Client: My target is a KTSC domain-containing protein from the Klebsiella/Raoultella group: MDHQPVKSSRIASIAYDEASGILEIRFHDATTLRYEKVPERIYRLFLQVVSKGRFYDGVIKGKFTEHRGSSR

My starting design is an 89-residue minibinder: QNSKEGEKAFKRVEAIILKYSTVTKKKIENMVDVIAGDVKEGASYAKLKEVILLFFSDKDLKRLQKYFSIEELTDSVIFKAKEVLKASQ

Where do they meet?

Consultant: The binder's second and third helices cover a hydrophobic patch formed by target Ile42, Leu45, Val49, Phe55 and Val59. Around it lie the target's positively charged Arg41, Arg44, Arg54 and Lys63. All structures and binding changes here are computed, with no measurement to confirm them.

Client: Would a variant with Glu50 to Arg and Phe55 to Asp outcompete my starting reference?

Consultant: No, it is predicted to lose badly. In the third helix, binder Glu50 lies against target Arg41 and Leu45, and binder Phe55 against target Gly58 and Val59. The variant has no reliable placement. Arginine may repel the positive rim, while aspartate puts charge on a nonpolar surface.

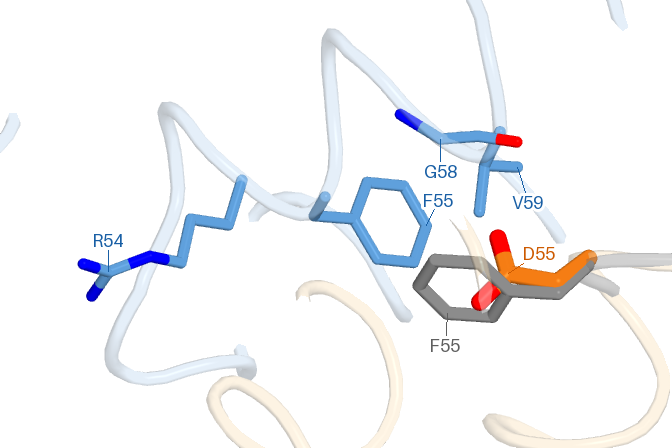
Binder Phe55 to Asp, overlaid on the reference pose near target Gly58 and Val59, with the old side chain gray, the new one orange and target residues blue. The close-ups each come from a single predicted structure, whose polar contacts are dashed; the discussion ignores those that don't recur across predictions.

Client: Would ordering Asp33 to Thr with Glu50 to Tyr give me a better binder?

Consultant: No, expect a much worse one. Binder Asp33, in the second helix, forms a salt bridge with target Arg54, which threonine cannot replace. No clear pose emerges, perhaps because both mutations remove negative charge facing a positive rim.

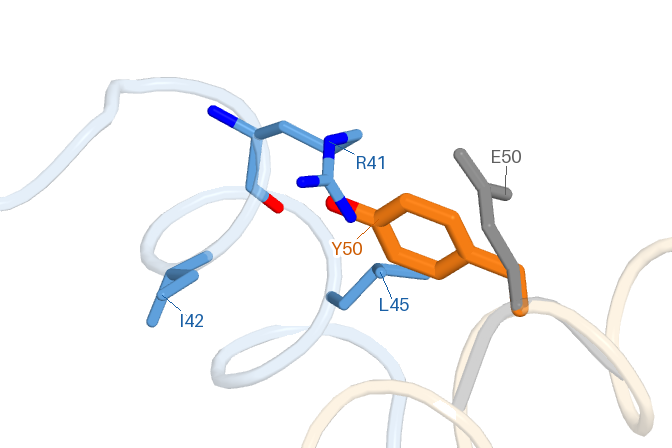
Binder Glu50 to Tyr, overlaid on the reference pose near target Arg41 and Leu45.

Client: Tell me what Val51 to Ala with Phe56 to Tyr does to affinity.

Consultant: It sharply lowers predicted affinity. Binder Val51 rests on target Val49 and Phe55, whereas binder Phe56, in a loop, only grazes target Lys63. The variant's placement is uncertain, but alanine may be too short to cover the patch.

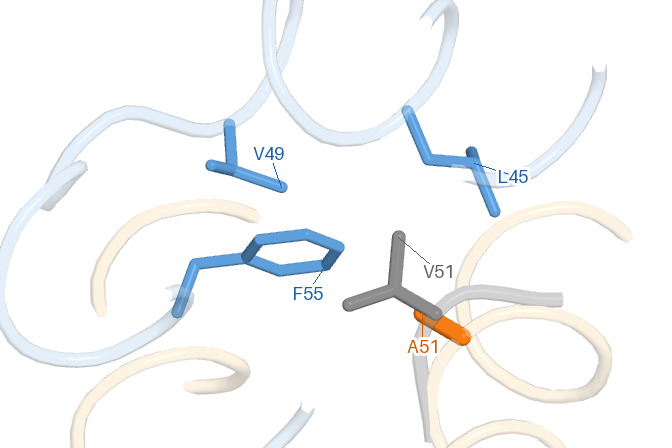
Binder Val51 to Ala, with target Leu45, Val49 and Phe55.

Client: Any binding penalty from Leu54 to Tyr with Phe55 to Gln?

Consultant: Yes, a large predicted penalty. Binder Leu54 nestles among target Ile42, Leu45, Phe55 and Val59. Tyrosine could crowd that space, and glutamine next door gives up an aromatic surface, though there is no dependable pose to check.

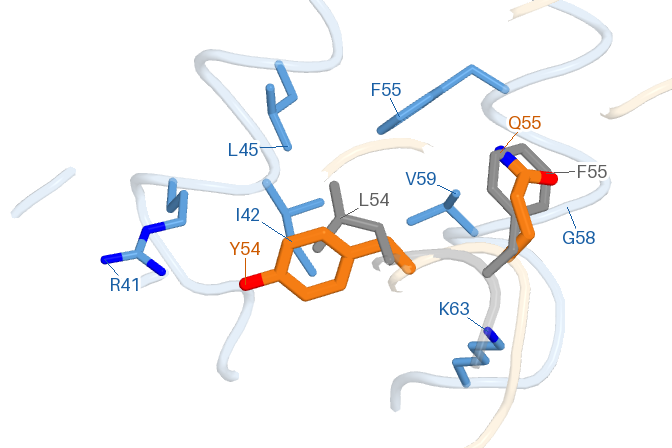
Binder Leu54 to Tyr and Phe55 to Gln, with target Ile42, Leu45, Phe55 and Val59.

Client: Is the variant with Val34 to Tyr and Gly37 to Phe predicted to be the better binder?

Consultant: No, predicted far worse. Binder Val34 fits against target Val49, Arg54 and Phe55, and binder Gly37 skims target Val50. The variant finds no convincing fit, possibly because the bulky rings hold the second helix away.

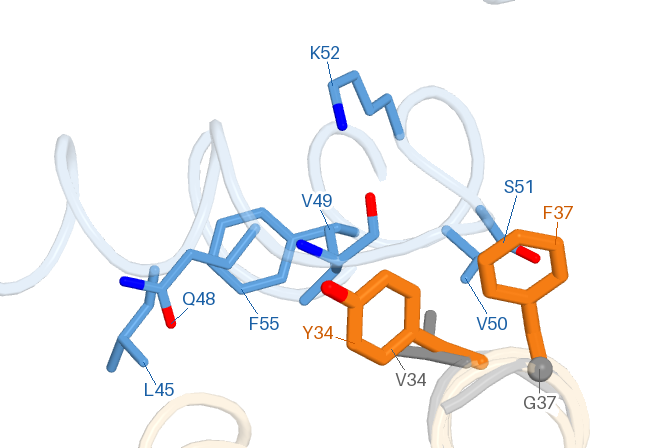
Binder Val34 to Tyr and Gly37 to Phe, overlaid on the reference pose near target Val49, Val50 and Phe55.

Client: Would Asp38 to Ser with Phe55 to Ile outcompete the reference?

Consultant: No, it is expected to lose heavily. Binder Asp38 touches target Val49 and hydrogen-bonds to the backbone of target Val50. Serine may not reach, and branched isoleucine may poorly replace a flat ring over target Gly58. The pose is unresolved.

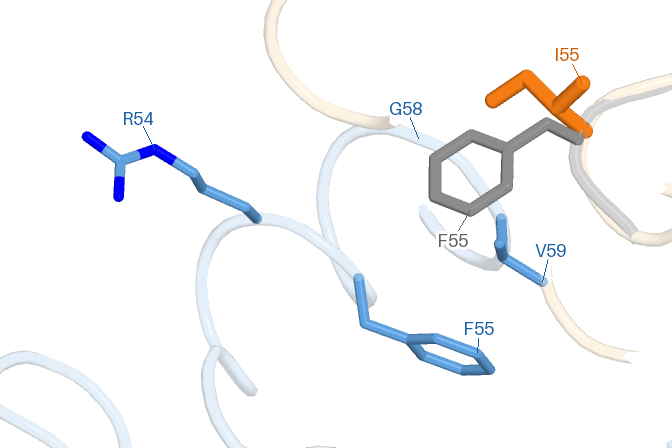
Binder Phe55 to Ile, overlaid on the reference pose near target Gly58 and Val59.

Client: Would ordering Asp38 to Ser with Val51 to Ile get me a better binder?

Consultant: No, a roughly equivalent one by prediction, so the reference stays. Binder Ser38 loses the backbone hydrogen bond, while binder Asp33 gains one to target Ser51. Binder Ile51 meets target Leu45 instead of Val49 and Phe55. Gains and losses may cancel. Since serine is tolerated here, losing binder Phe55 looks the likelier problem in the previous variant.

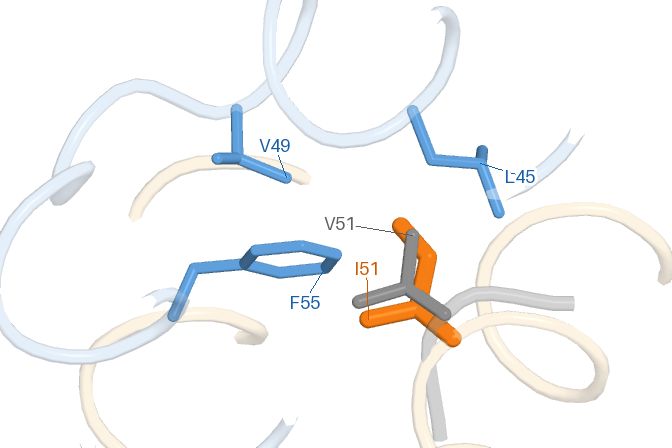
Binder Val51 to Ile, with target Leu45, Val49 and Phe55.

Client: What does Asp38 to Ala with Lys47 to Phe do to affinity?

Consultant: It greatly lowers computed affinity. Binder Lys47 only brushes the target, but Phe47 lies against target Arg41, Ile42 and Leu45 in a shifted pose. Binder positions 38 and 27 lose their hydrogen bonds to the backbones of target Val50 and Gly58. The new hydrophobic contact apparently fails to compensate.

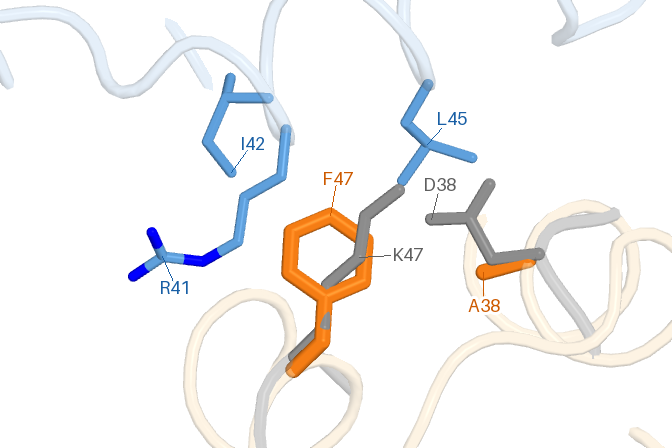
Binder Lys47 to Phe and Asp38 to Ala near target Arg41, Ile42 and Leu45, with the old binder overlaid on the new pose.

Client: Any binding penalty from Ala15 to Ser with Val51 to Ile?

Consultant: None; it is a predicted bonus, and this becomes the reference. Binder Ile51 keeps valine's contacts with target Val49 and Phe55 and also reaches Leu45. Its extra carbon plausibly fills the patch better. Binder Ser15, in the first helix, has no lasting target contact, though it could contribute indirectly.

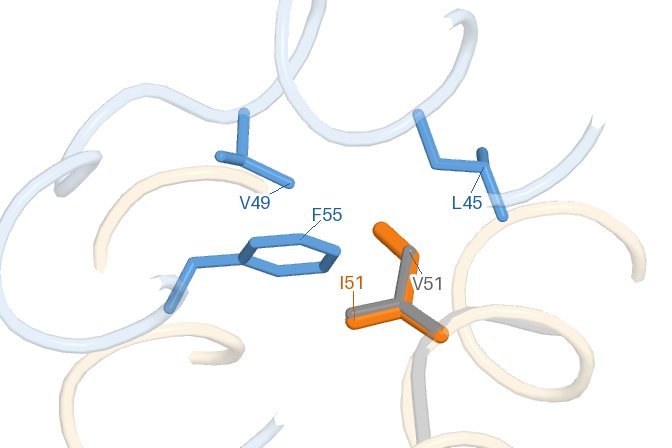
Binder Val51 to Ile, with target Leu45, Val49 and Phe55.

Client: Is Lys27 to Thr with Phe55 to Val predicted to bind better?

Consultant: No, far worse, and no trustworthy pose is predicted. Binder Lys27 hydrogen-bonds to the backbone of target Gly58, albeit near the like charge of target Lys63. Binder Phe55 also covers that glycine, so shortening both may leave this end unsupported.

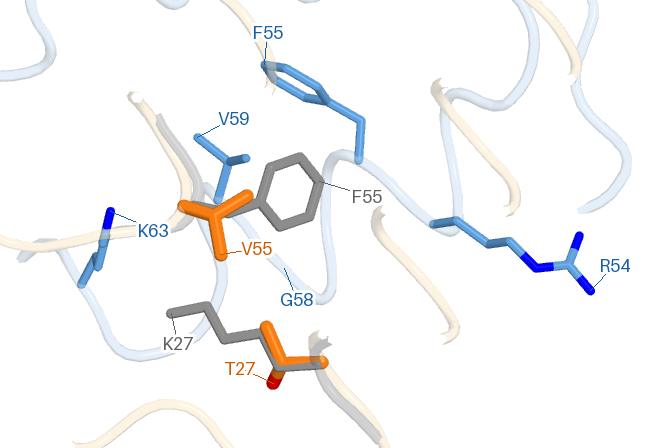
Binder Phe55 to Val and Lys27 to Thr, overlaid on the reference pose near target Gly58, Val59 and Lys63.

Client: Would Glu50 to Gln with Leu54 to Phe outcompete the reference?

Consultant: No, it is predicted to fall far behind. In this reference, binder Glu50 forms a salt bridge with target Arg44. Glutamine still touches target Leu45 but loses the bridge, and binder Phe54 trades target Leu45 and Phe55 for Arg41. Lost charge, added bulk or both could be responsible.

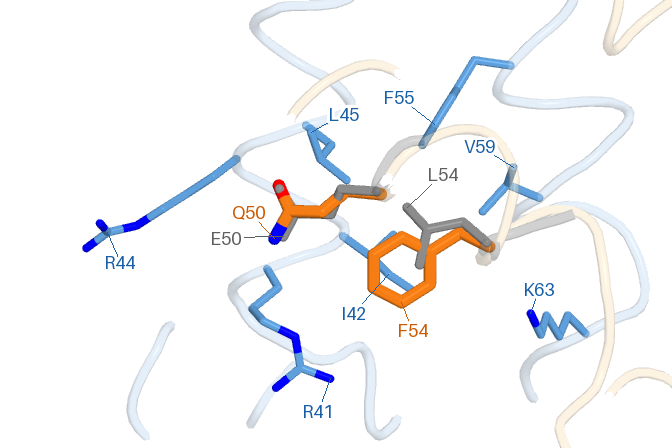
Binder Leu54 to Phe and Glu50 to Gln, with target Arg41, Arg44, Leu45 and Phe55.

Client: Would ordering Lys27 to Met with Asp38 to Glu give me a better binder?

Consultant: Yes, a better one by prediction, and both mutations join the reference. Binder Met27 gives up the hydrogen bond to target Gly58 but removes a positive charge beside target Lys63, which may ease repulsion. Binder Glu38 preserves aspartate's contacts with target Val49 and the Val50 backbone.

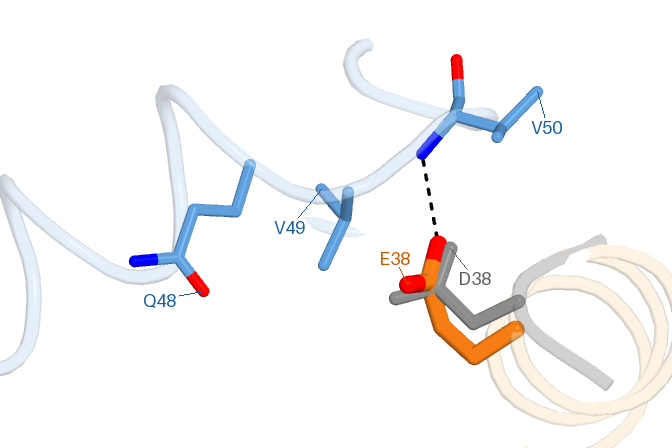
Binder Asp38 to Glu, with target Gln48, Val49 and Val50.

Client: Tell me what Leu54 to Glu with Phe55 to Arg does to affinity.

Consultant: Modelled affinity drops steeply. These binder positions cover target Ile42, Phe55, Gly58 and Val59. Burying charges there would probably cost them their contact with water for little return, and the variant has no settled pose.

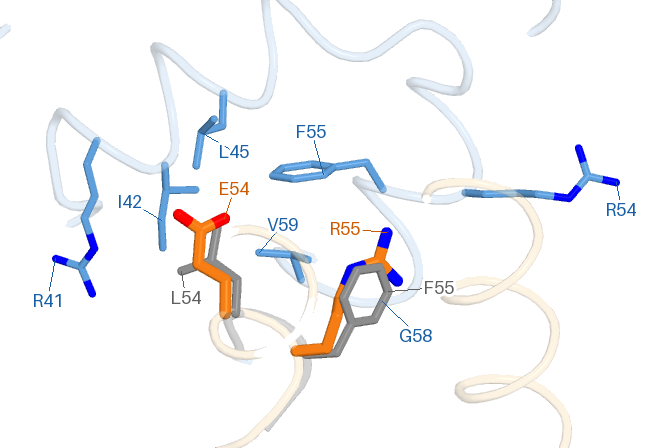
Binder Leu54 to Glu and Phe55 to Arg, overlaid on the reference pose near target Ile42, Phe55 and Val59.

Client: Any binding penalty from Asp33 to Pro with Ile51 to Lys?

Consultant: Yes, a severe one is predicted, with no credible placement. Proline removes the acid paired with target Arg54 and may distort the second helix. Lysine brings charge to where binder Ile51 meets target Leu45 and Phe55. Either could suffice.

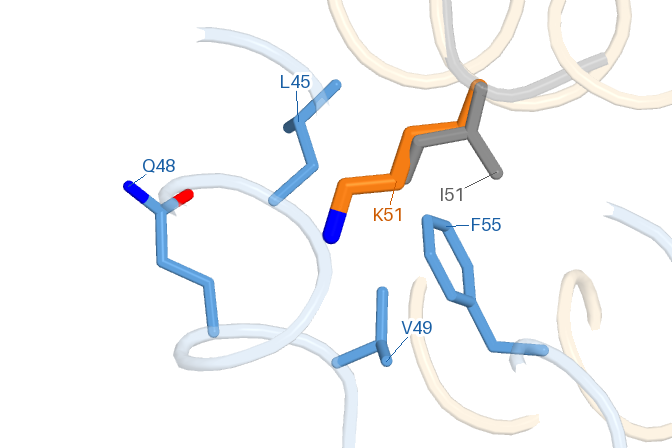
Binder Ile51 to Lys, overlaid on the reference pose near target Leu45, Val49 and Phe55.

Client: Is Glu41 to Trp with Ile51 to Leu predicted to be the better binder?

Consultant: No, predicted worse. Binder Glu41 rests against target Val50, which tryptophan hardly touches. Binder Leu51 keeps target Leu45 and Phe55 and adds Val49, so its contacts do not explain the decline. The loss may lie at position 41 or in leucine's different shape.

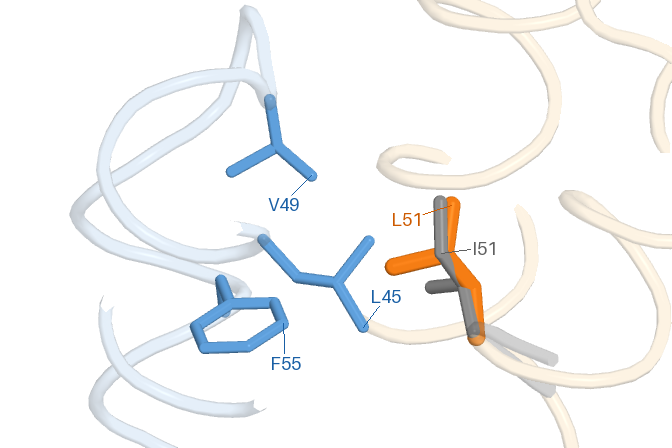
Binder Ile51 to Leu, with target Leu45, Val49 and Phe55.

Client: Would Asn30 to Ala with Leu54 to Ala outcompete the reference?

Consultant: Yes, it is predicted to, and it becomes the new reference. Binder Ala30 still touches target Arg54, while binder Ala54 keeps target Val59 but loses Ile42 and Phe55. Binder Met27 now settles against target Lys63, and binder Ile51 swaps target Leu45 for Val49. Contacts alone do not explain the gain; alanine may stabilize the helices or let them seat more comfortably.

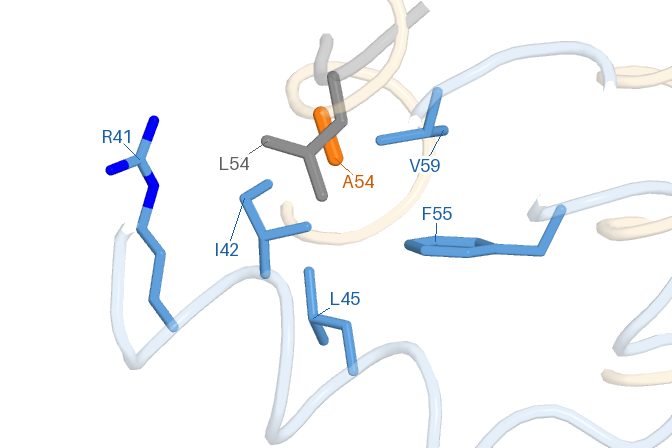
Binder Leu54 to Ala, with target Ile42, Phe55 and Val59.

Client: Would ordering Ala30 to Gln with Glu50 to Ile improve on what I have now?

Consultant: No, expect a far worse binder. It adopts a different pose, with binder Gln30 grazing target Gln48 and binder Ile50 on target Gly58. The salt bridge to target Arg44 is gone, which suggests it helps orient the binder.

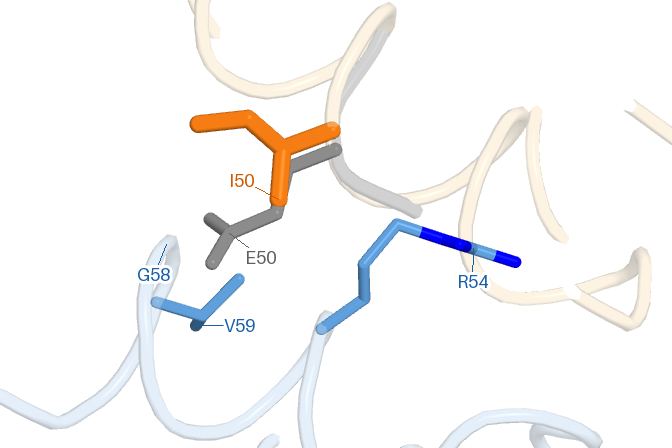
Binder Glu50 to Ile near target Arg54, Gly58 and Val59, with the old binder overlaid on the new pose.

Client: What does Val32 to Ile with Lys47 to Phe do to affinity?

Consultant: It lowers predicted affinity a great deal. Binder position 32 has no consistent target contact either way. Binder Lys47 hydrogen-bonds to target Gln48, whereas Phe47 sits on target Ile42 and Val59 in another pose. Both variants carrying this ring move, so it may draw the binder out of register.

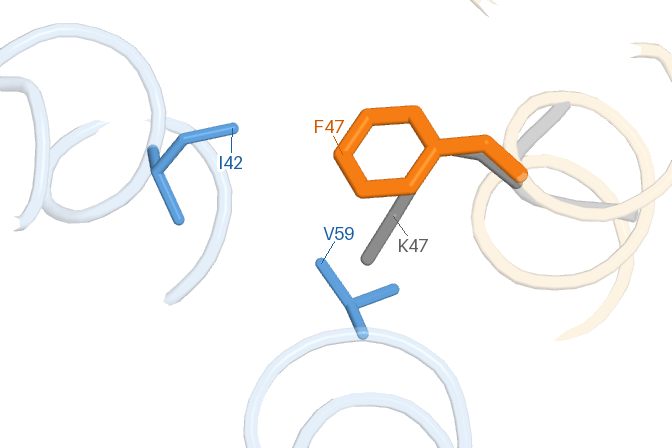
Binder Lys47 to Phe near target Ile42 and Val59, with the old binder overlaid on the new pose.

Client: Any binding penalty from Ala30 to Ile with Ile51 to Val?

Consultant: None predicted, and no bonus either, so the reference stands. Binder Ile30 still touches target Arg54, and binder Val51 meets target Val49 and Phe55. Binder Lys47 loses both its hydrogen bond to target Gln48 and its unfavorable closeness to target Arg44, changes that may offset each other.

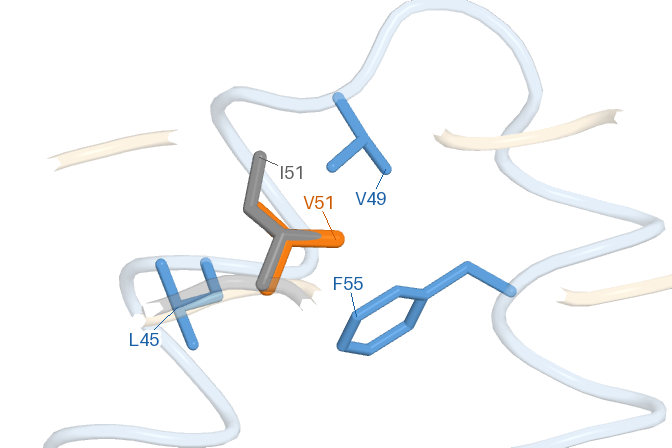
Binder Ile51 to Val, with target Leu45, Val49 and Phe55.

Client: Which design comes out best overall?

Consultant: The one carrying Ala15 to Ser, Lys27 to Met, Asn30 to Ala, Asp38 to Glu, Val51 to Ile and Leu54 to Ala. Its interface is confidently modelled, and it is predicted to bind far better than the start: QNSKEGEKAFKRVESIILKYSTVTKKMIEAMVDVIAGEVKEGASYAKLKEIILAFFSDKDLKRLQKYFSIEELTDSVIFKAKEVLKASQ

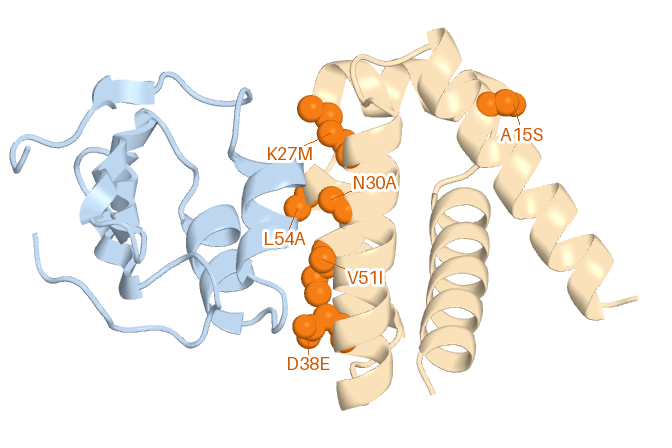
The whole final complex, with the target pale blue, the binder pale orange and side chains that differ from the start as orange spheres.

Client: So what does this target want from a binder?

Consultant: The mutations come in pairs, so individual roles are inferred. The predictions favor a compact hydrophobic center: binder Phe55 over target Gly58 and Val59, with binder Val34 and isoleucine or valine at 51 around target Val49 and Phe55. Alanine suits binder positions 30 and 54, and isoleucine also appears tolerated at 30.

At the rim, they favor acids: binder Asp33 for target Arg54, binder Glu50 for target Arg44, and binder Glu38 for the backbone of target Val50. Neutral methionine suits binder position 27, beside target Lys63.

They argue against replacing binder Phe55, Asp33 or Glu50, putting charge at binder positions 51, 54 or 55, shrinking 51 to alanine, or adding aromatic bulk at 34, 37, 41, 47 or 54.